User: The target is a cupin domain-containing protein from Endozoicomonas, and the binder is a nanobody. Residues are numbered sequentially along each chain.
Target: MNDIQAEELLLTSTSWDGSLLPEYGSGQPEVEVVKIVVPPSGQVSLHTHPVINAGIILSGELVFQSEDGRKEVHLLEGEAYADVVNQWHKGFNPGHRPTVILIFHAGLKGKPLAIKQS
Starting binder: EVQLVESGGGLVQPGGSLRLSCAASGSSYTFIIMAWYRQAPGKGRELVAGISLGGSAYYADSVKGRFTISRDNAKNTLYLQMNSLRPEDTAVYYCAFDLLVYLPGEPSDYWGQGTLVTVSS

Predicted structure:
């Protein structure tokens, strides 16, 4: 148990739907790490991110869907992902346990991290 | 039942200031986004400013440098300090509080009824 180990969980230039991630924005960085709990049958509301963001499923499972439902990904415990940027998406917890997600937003000061459809 | 109640609107001369407040009652929810929108007569509703749970704020270009959004998470209350007001800021101002995560059959967002701000000589 004394060896230092590293495991690469994600290396990608594309989001979960296969679209190319945008270039990094310019300006003062403002990073956010947030932990979100989605109860069984819980929904993730339709939203978009104007900044690059990635997450990991710490416990449970989650489905992300494009706005029209034609693209989706089913994320299982221990899996990391890059989320879509400047595209509307939604999600839900299909399982019987709470889903715990850790999310990193590579934000820019003065720019929203997420936008809900008005 | 969650209710959002705006206050602080009124009549003010150009160059003046107002402070809007919006409080959520009947709720222990943690709202991940709180925002101000406005609707001028005959126009669509537009975003004015928003603020994340952690205090990351963003503004429409038309109000940057003049308006300041803030929130008090312990009171579930949102504020908008409006300085250097102009006639084109005249509108009904609405607050909106968002849950990112919600249960089926419940709303994911909540809206106030609006408070009128009139900027005129």
The structures are models, and every effect on binding described here is a computed estimate of the interface, not a laboratory result. The first candidate carries L100→A, in CDR3. What does L100 do, and what happens without it?

Expert: Binder L100 rests against V44 and H47 of the target, and its backbone hydrogen-bonds with S45. With alanine there, the candidate ranks far worse, so the starting design remains the incumbent. The model no longer places the binder with confidence, so no new contacts can be read. A likely reason is that alanine is too small to fill leucine's place against V44 and H47.

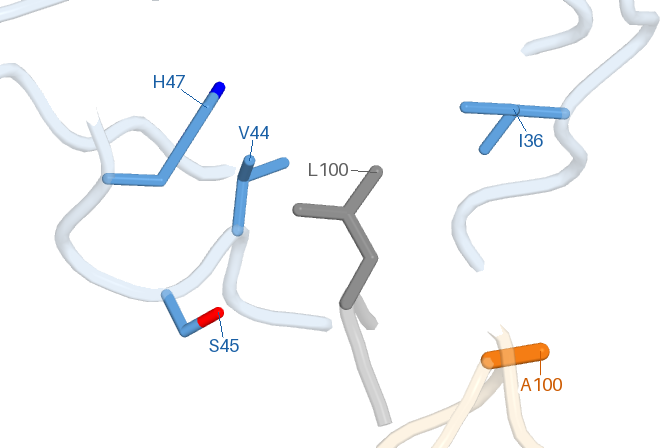
L100→A laid onto the earlier design's pose, with the old side chain in gray, the new one in orange and target residues I36, V44, S45 and H47 in blue. Here and below, any dashes link polar atoms that lie close in one sampled model; a bond that most other predictions lack is treated as absent in the text.

User: Back on the starting sequence, take G54→L in CDR2. Does G54 touch anything?

Expert: Nothing on the target consistently. With leucine, the candidate is predicted to bind better, and it becomes the incumbent. L54 only grazes target E32, so the contacts explain little of the gain. The added nonpolar bulk may help cover the edge of the interface, but that is a tentative reading.

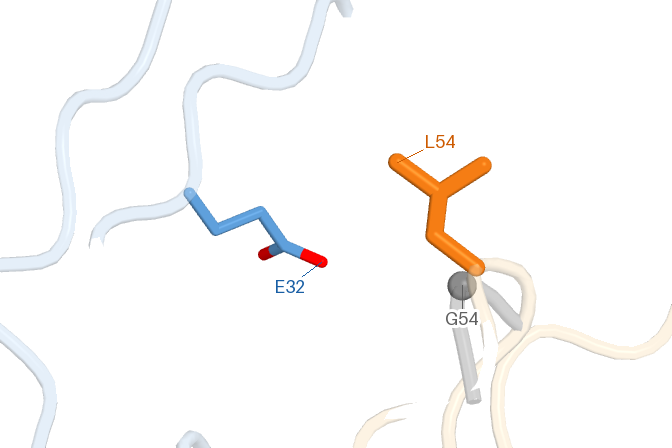
G54→L in CDR2, with target residue E32.

User: Keeping L54, the next replacement is D98→L in CDR3. Isn't D98 paired with a lysine?

Expert: Yes, binder D98 lies against target K116 and forms a salt bridge with it. Even so, the modelled interface improves when leucine takes over, and L98 joins L54 in the incumbent. L98 still lies along K116, now without the charge pairing, while the backbone of neighbouring L99 gains hydrogen bonds to S45 and K116. Lysine has a long carbon chain as well as a charge, so leucine can plausibly make nonpolar contact with it.

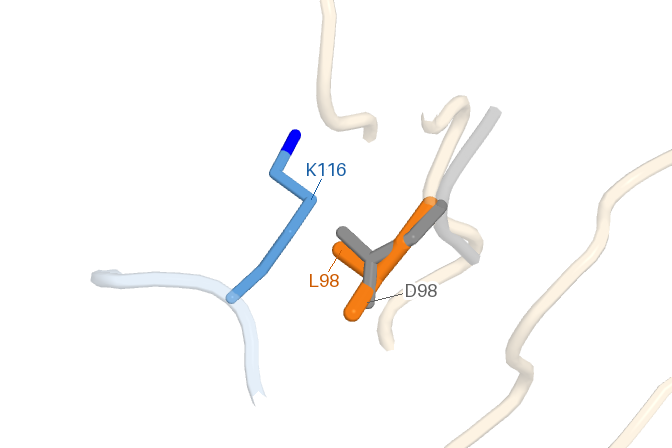
D98→L in CDR3, with target residue K116.

User: Now L100→D, on the design with L54 and L98. Could an acid work where alanine was tried?

Expert: L100 still covers V44 and H47 here, with its backbone bonded to S45. Computed binding goes down with aspartate, and the incumbent stays. D100 keeps the backbone bonds to S45 and gains a salt bridge with K116, but it gives up the contact with V44 and H47. Hydrogen bonds from L99 and S108 to K116 vanish too. The new charge pair probably doesn't repay the lost nonpolar contact.

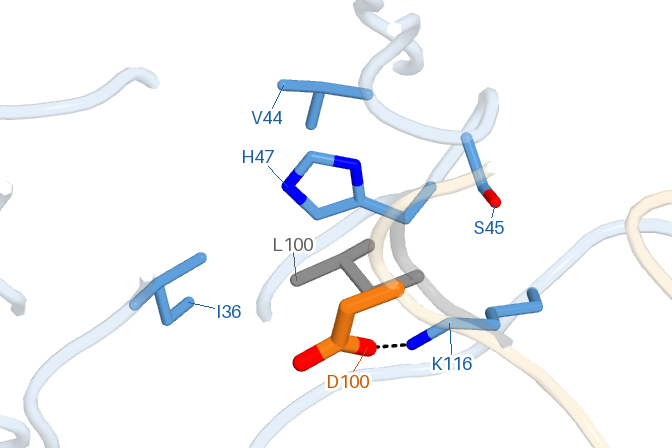
L100→D in CDR3, with target residues I36, V44, S45, H47 and K116.

User: What about L100→G, which removes the side chain altogether?

Expert: The same contacts with V44 and H47 are at stake, along with the backbone bonds to S45. Predicted affinity falls sharply, and the replacement is dropped. As with alanine, the binder can't be placed confidently, so there are no new contacts to compare. Glycine has no side chain to offer V44 or H47, which fits the results for alanine and aspartate.

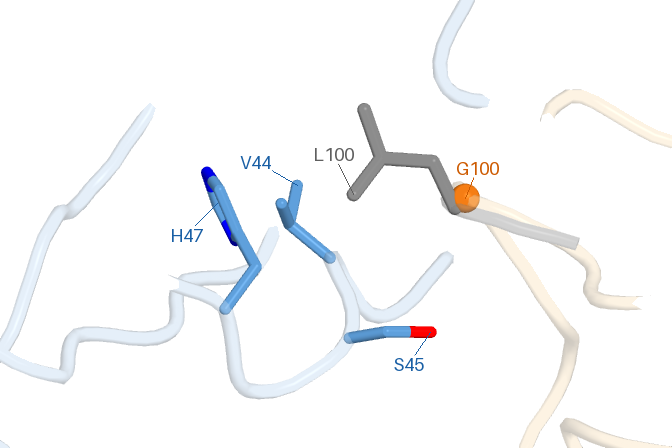
L100→G in CDR3, with target residues V44, S45 and H47.

User: Position 98 again, this time L98→A. Leucine lies along K116; is alanine enough?

Expert: Apparently not: the candidate ranks far worse, and L98 stays. A98 still meets K116, and other contacts even appear: Y37 with S118, L100 with I36, and a salt bridge from D109 to K116. These don't rescue the prediction. Alanine's short side chain probably covers less of the lysine than leucine does.

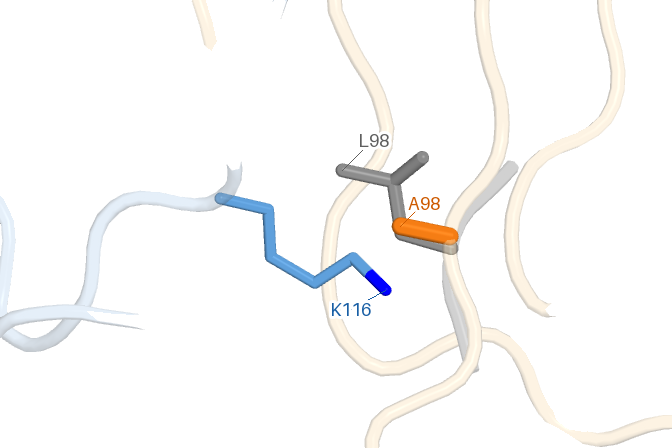
L98→A in CDR3, with target residue K116.

User: Next is I32→L in CDR1, a swap between two nonpolar residues of equal size. What does I32 contact?

Expert: It makes only a light contact with target I36. Swapped for leucine, it is predicted to bind better, so L32 joins L54 and L98 in the incumbent. The contact with I36 is just as light as before, so the contact list doesn't explain the gain. The different branching of leucine may simply suit the spot better.

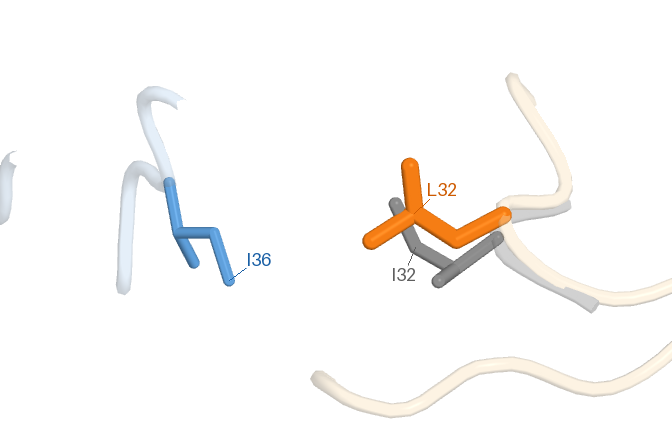
I32→L in CDR1, with target residue I36.

User: With all three leucines in place, consider L103→S in CDR3. Where does L103 sit?

Expert: It sits against target P39. The modelled interface deteriorates badly with serine, and the incumbent is unchanged. S103 loses the proline and merely skims Q43. Serine is smaller and polar, so it is likely a poor partner for a nonpolar surface such as P39.

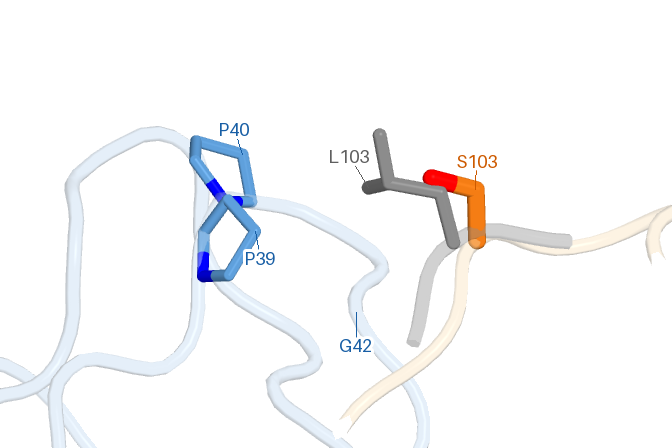
L103→S in CDR3, with target residues P39, P40 and G42.

User: Y29→F in CDR1 removes just one hydroxyl group. Does that matter?

Expert: Y29 has no lasting contact with the target, yet the candidate ranks worse, and tyrosine is kept. F29 makes no lasting contact either, so the contacts leave this result unexplained. The missing hydroxyl might matter within the binder itself, but the model's contacts with the target can't show that.

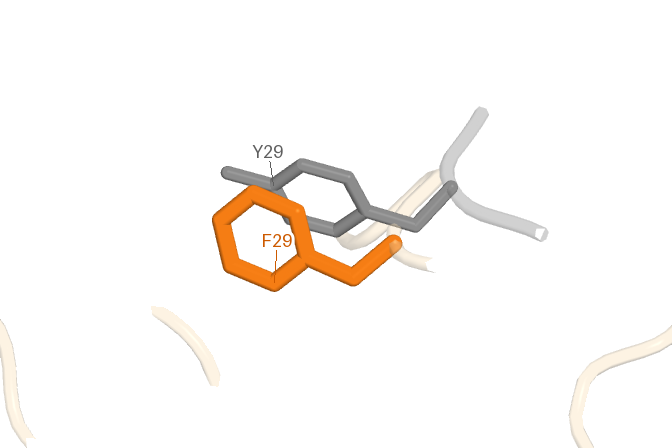
Y29→F in CDR1, where no target residue is close enough to be drawn.

User: L98→I keeps the size and nonpolar character at position 98. Is that equivalent?

Expert: Not quite. Leucine's contact is with K116, and isoleucine keeps it, but computed binding goes down and L98 holds its place. The listed contact is the same, so it doesn't account for the drop. Isoleucine branches closer to the backbone, and that shape may fit less well along the lysine.

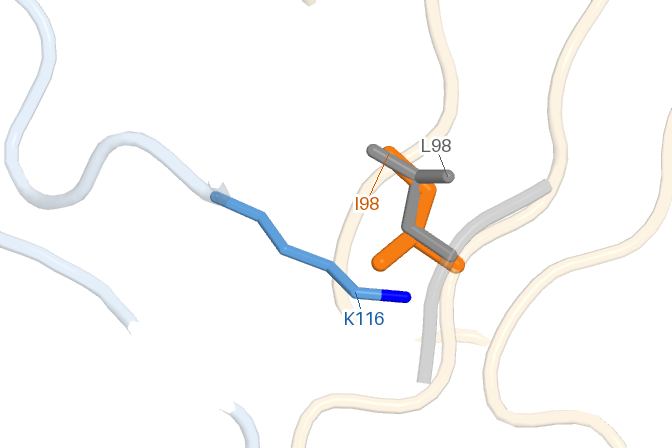
L98→I in CDR3, with target residue K116.

User: In CDR2, S56→R would put a positive charge near an acid. What does S56 do now?

Expert: It hydrogen-bonds to target E30. With arginine, predicted affinity falls by a large margin, so S56 is retained. R56 does form a salt bridge with E30, and L54 now rests on E32. In CDR3, however, L100 loses H47, L103 loses P39 and P104 loses Q43. The bulk of arginine may shift the binder enough to cost it those contacts.

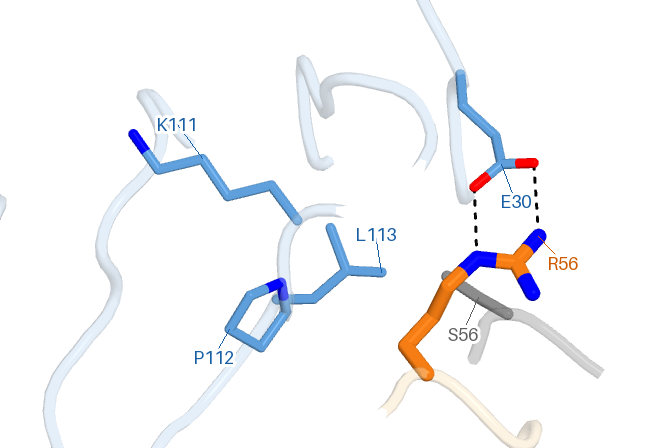
S56→R in CDR2, with target residues E30, K111, P112 and L113.

User: And S52→G, also in CDR2?

Expert: S52 has only a faint contact with target E32. The candidate ranks about level with the incumbent, which is kept. G52 touches nothing lastingly, but contacts move elsewhere: L32 reaches H47 and I33 reaches I115 and K116, while L100 loses V44, H47 and one backbone hydrogen bond to S45. The gains may offset the losses, and the serine side chain itself seems to matter little.

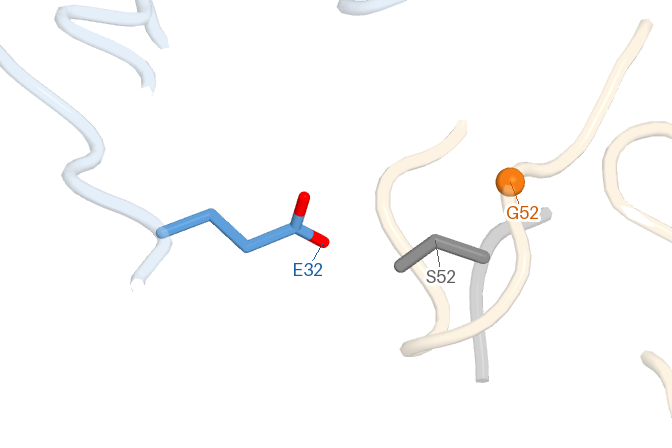
S52→G in CDR2, with target residue E32.

User: S56→T is a gentler replacement than arginine. Does it keep the link to E30?

Expert: No. The hydrogen bond that S56 makes to E30 is absent, and the candidate is predicted to bind much worse, so serine stays. T56 leans on K111 and P112 instead. The shifts elsewhere match those seen with S52→G, which left the ranking level, so they are unlikely to explain this drop alone. The lost bond to E30 is a plausible contributor, as is threonine's extra bulk.

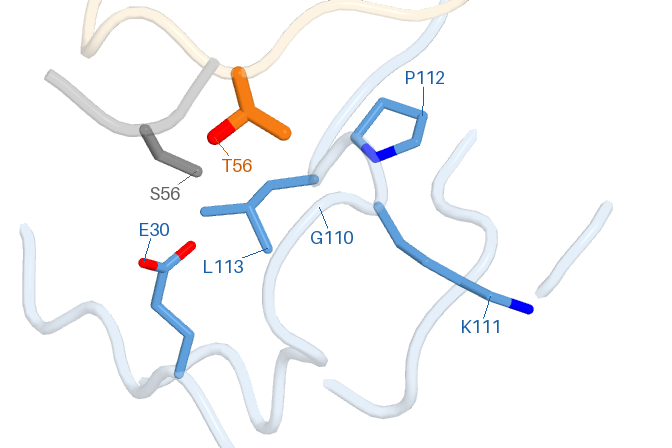
S56→T in CDR2, with target residues E30, G110, K111, P112 and L113.

User: L98→D brings back the original acid, now alongside L32 and L54. Does it fare differently in this setting?

Expert: L98 lies along K116, and aspartate restores the salt bridge with that lysine. The candidate nevertheless ranks far worse, and the incumbent stands. This agrees in direction with the earlier gain from D98→L. At this position, nonpolar contact with the lysine seems to be worth more than the charge pair.

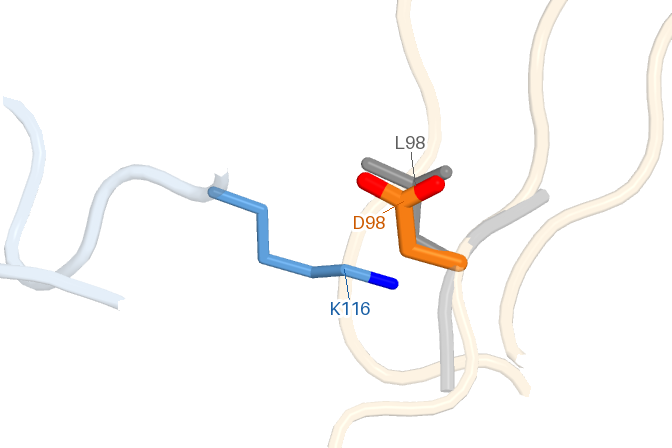
L98→D in CDR3, with target residue K116.

User: Next door, L99→W is a big increase in size. What does L99 contribute?

Expert: Its backbone hydrogen-bonds to target S45. With tryptophan, the modelled interface deteriorates, and L99 is kept. That backbone bond survives, but L100 loses V44 and P104 loses Q43. The large ring system may push its neighbours out of position.

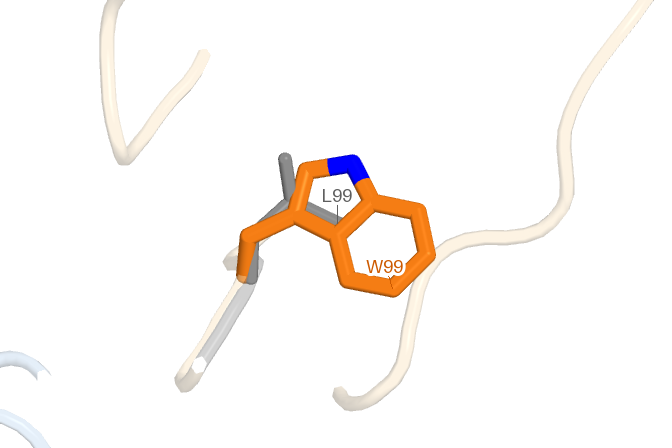
L99→W in CDR3, where no target residue is close enough to be drawn.

User: Y58→S in CDR2 swaps an aromatic ring for a small polar group. What is Y58 touching?

Expert: It lies against K111 and P112 of the target. Computed binding goes down steeply with serine, so the tyrosine remains. S58 still reaches both residues, and I33, L54 and S56 pick up contacts with I115, E32 and L113. Meanwhile L100 loses V44, H47 and a backbone bond to S45. Serine probably can't match the broad surface that tyrosine offers K111 and P112.

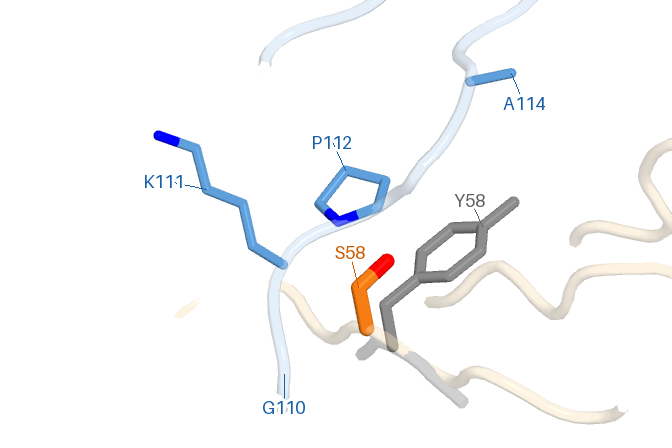
Y58→S in CDR2, with target residues G110, K111, P112 and A114.

User: Then Y58→W, which keeps an aromatic ring but makes it larger?

Expert: Starting from the same contacts with K111 and P112, this candidate comes out essentially even with the incumbent, so Y58 is not replaced. W58 rests on P112, and its contact with K111 is no longer listed. Together with the serine result, this suggests that an aromatic side chain is what suits the spot, and that either of these two will do.

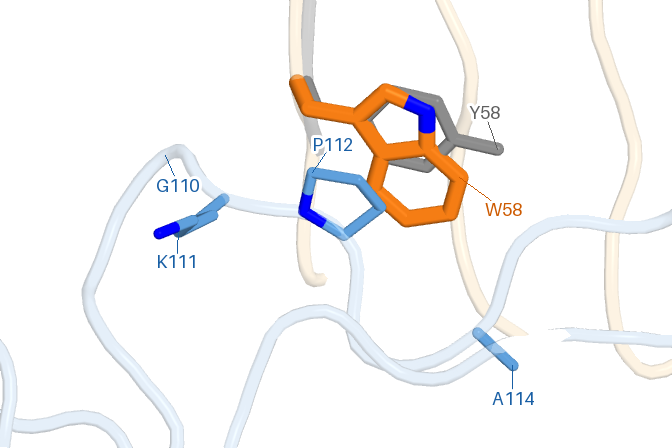
Y58→W in CDR2, with target residues G110, K111, P112 and A114.

User: D109→A removes an acid late in CDR3. Is D109 doing much?

Expert: It makes only slight contact with target K116 and S118. Even so, predicted affinity falls heavily with alanine, and D109 stays. A109 has no lasting contact, and nearby S108 loses its hydrogen bond to K116. Losing a negative charge close to a lysine is a reasonable explanation.

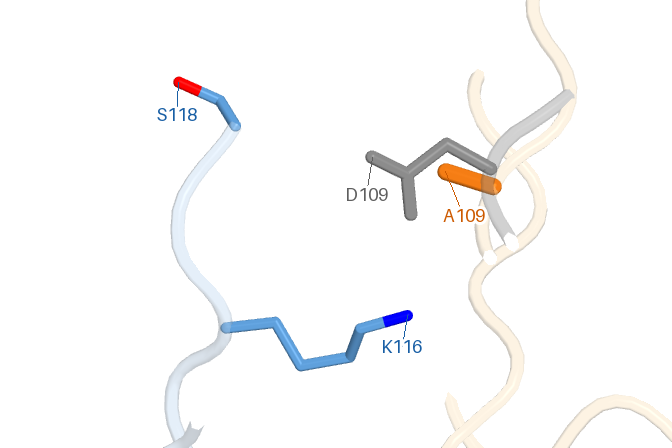
D109→A in CDR3, with target residues K116 and S118.

User: And Y102→N, in the middle of CDR3?

Expert: Y102 pairs with target Q43 through its backbone, and its side chain covers Q43 and S45. With asparagine the ranking barely moves, and the incumbent is retained. N102 keeps the backbone pairing and the contact with Q43 but loses S45. Elsewhere, L99 loses its backbone bond to S45 and P104 loses Q43. The preserved backbone pairing may be why the change is tolerated.

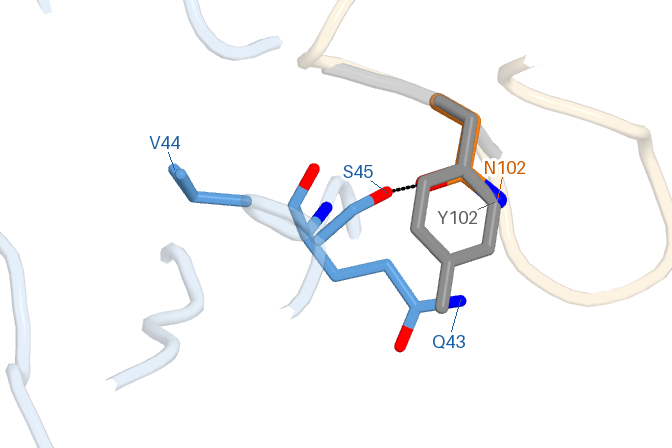
Y102→N in CDR3, with target residues Q43, V44 and S45.

User: Which design comes out best overall?

Expert: The one with I32→L, G54→L and D98→L together. It ranks far better than the starting design, though its modelled interface is only moderately confident.
Final binder: EVQLVESGGGLVQPGGSLRLSCAASGSSYTFLIMAWYRQAPGKGRELVAGISLLGSAYYADSVKGRFTISRDNAKNTLYLQMNSLRPEDTAVYYCAFLLLVYLPGEPSDYWGQGTLVTVSS

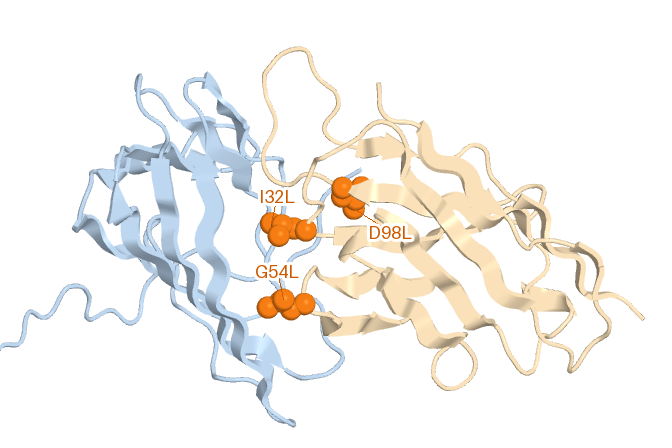
The whole final complex, with the target in pale blue, the binder in pale orange and the side chains at 32, 54 and 98 as orange spheres.

User: So what does this target want from a binder?

Expert: The predictions favor a nonpolar CDR3 held in place by backbone hydrogen bonds. Position 100 needs leucine against V44 and H47: alanine, glycine and aspartate all rank worse. Position 98 also favors leucine, along K116, over aspartate, alanine and isoleucine. L103 suits P39 far better than serine does, and tryptophan at 99 is best avoided.

In CDR2, position 56 favors serine, small and hydrogen-bonded to E30; both threonine and arginine cost a great deal. Position 58 wants an aromatic ring near K111 and P112, either tyrosine or tryptophan. Leucines at 54 and 32 help, though their light contacts don't show why. Y29 is better kept than changed to phenylalanine, also for unclear reasons. S52→G and Y102→N are tolerated.

Charge needs care. An acid is favored at 109, near K116, but not at 98 or 100, although aspartate forms a salt bridge with that same lysine from either position. Arginine at 56 pairs with E30 and still ranks far worse. The thing to avoid is buying a new salt bridge at the expense of a side chain that already fits.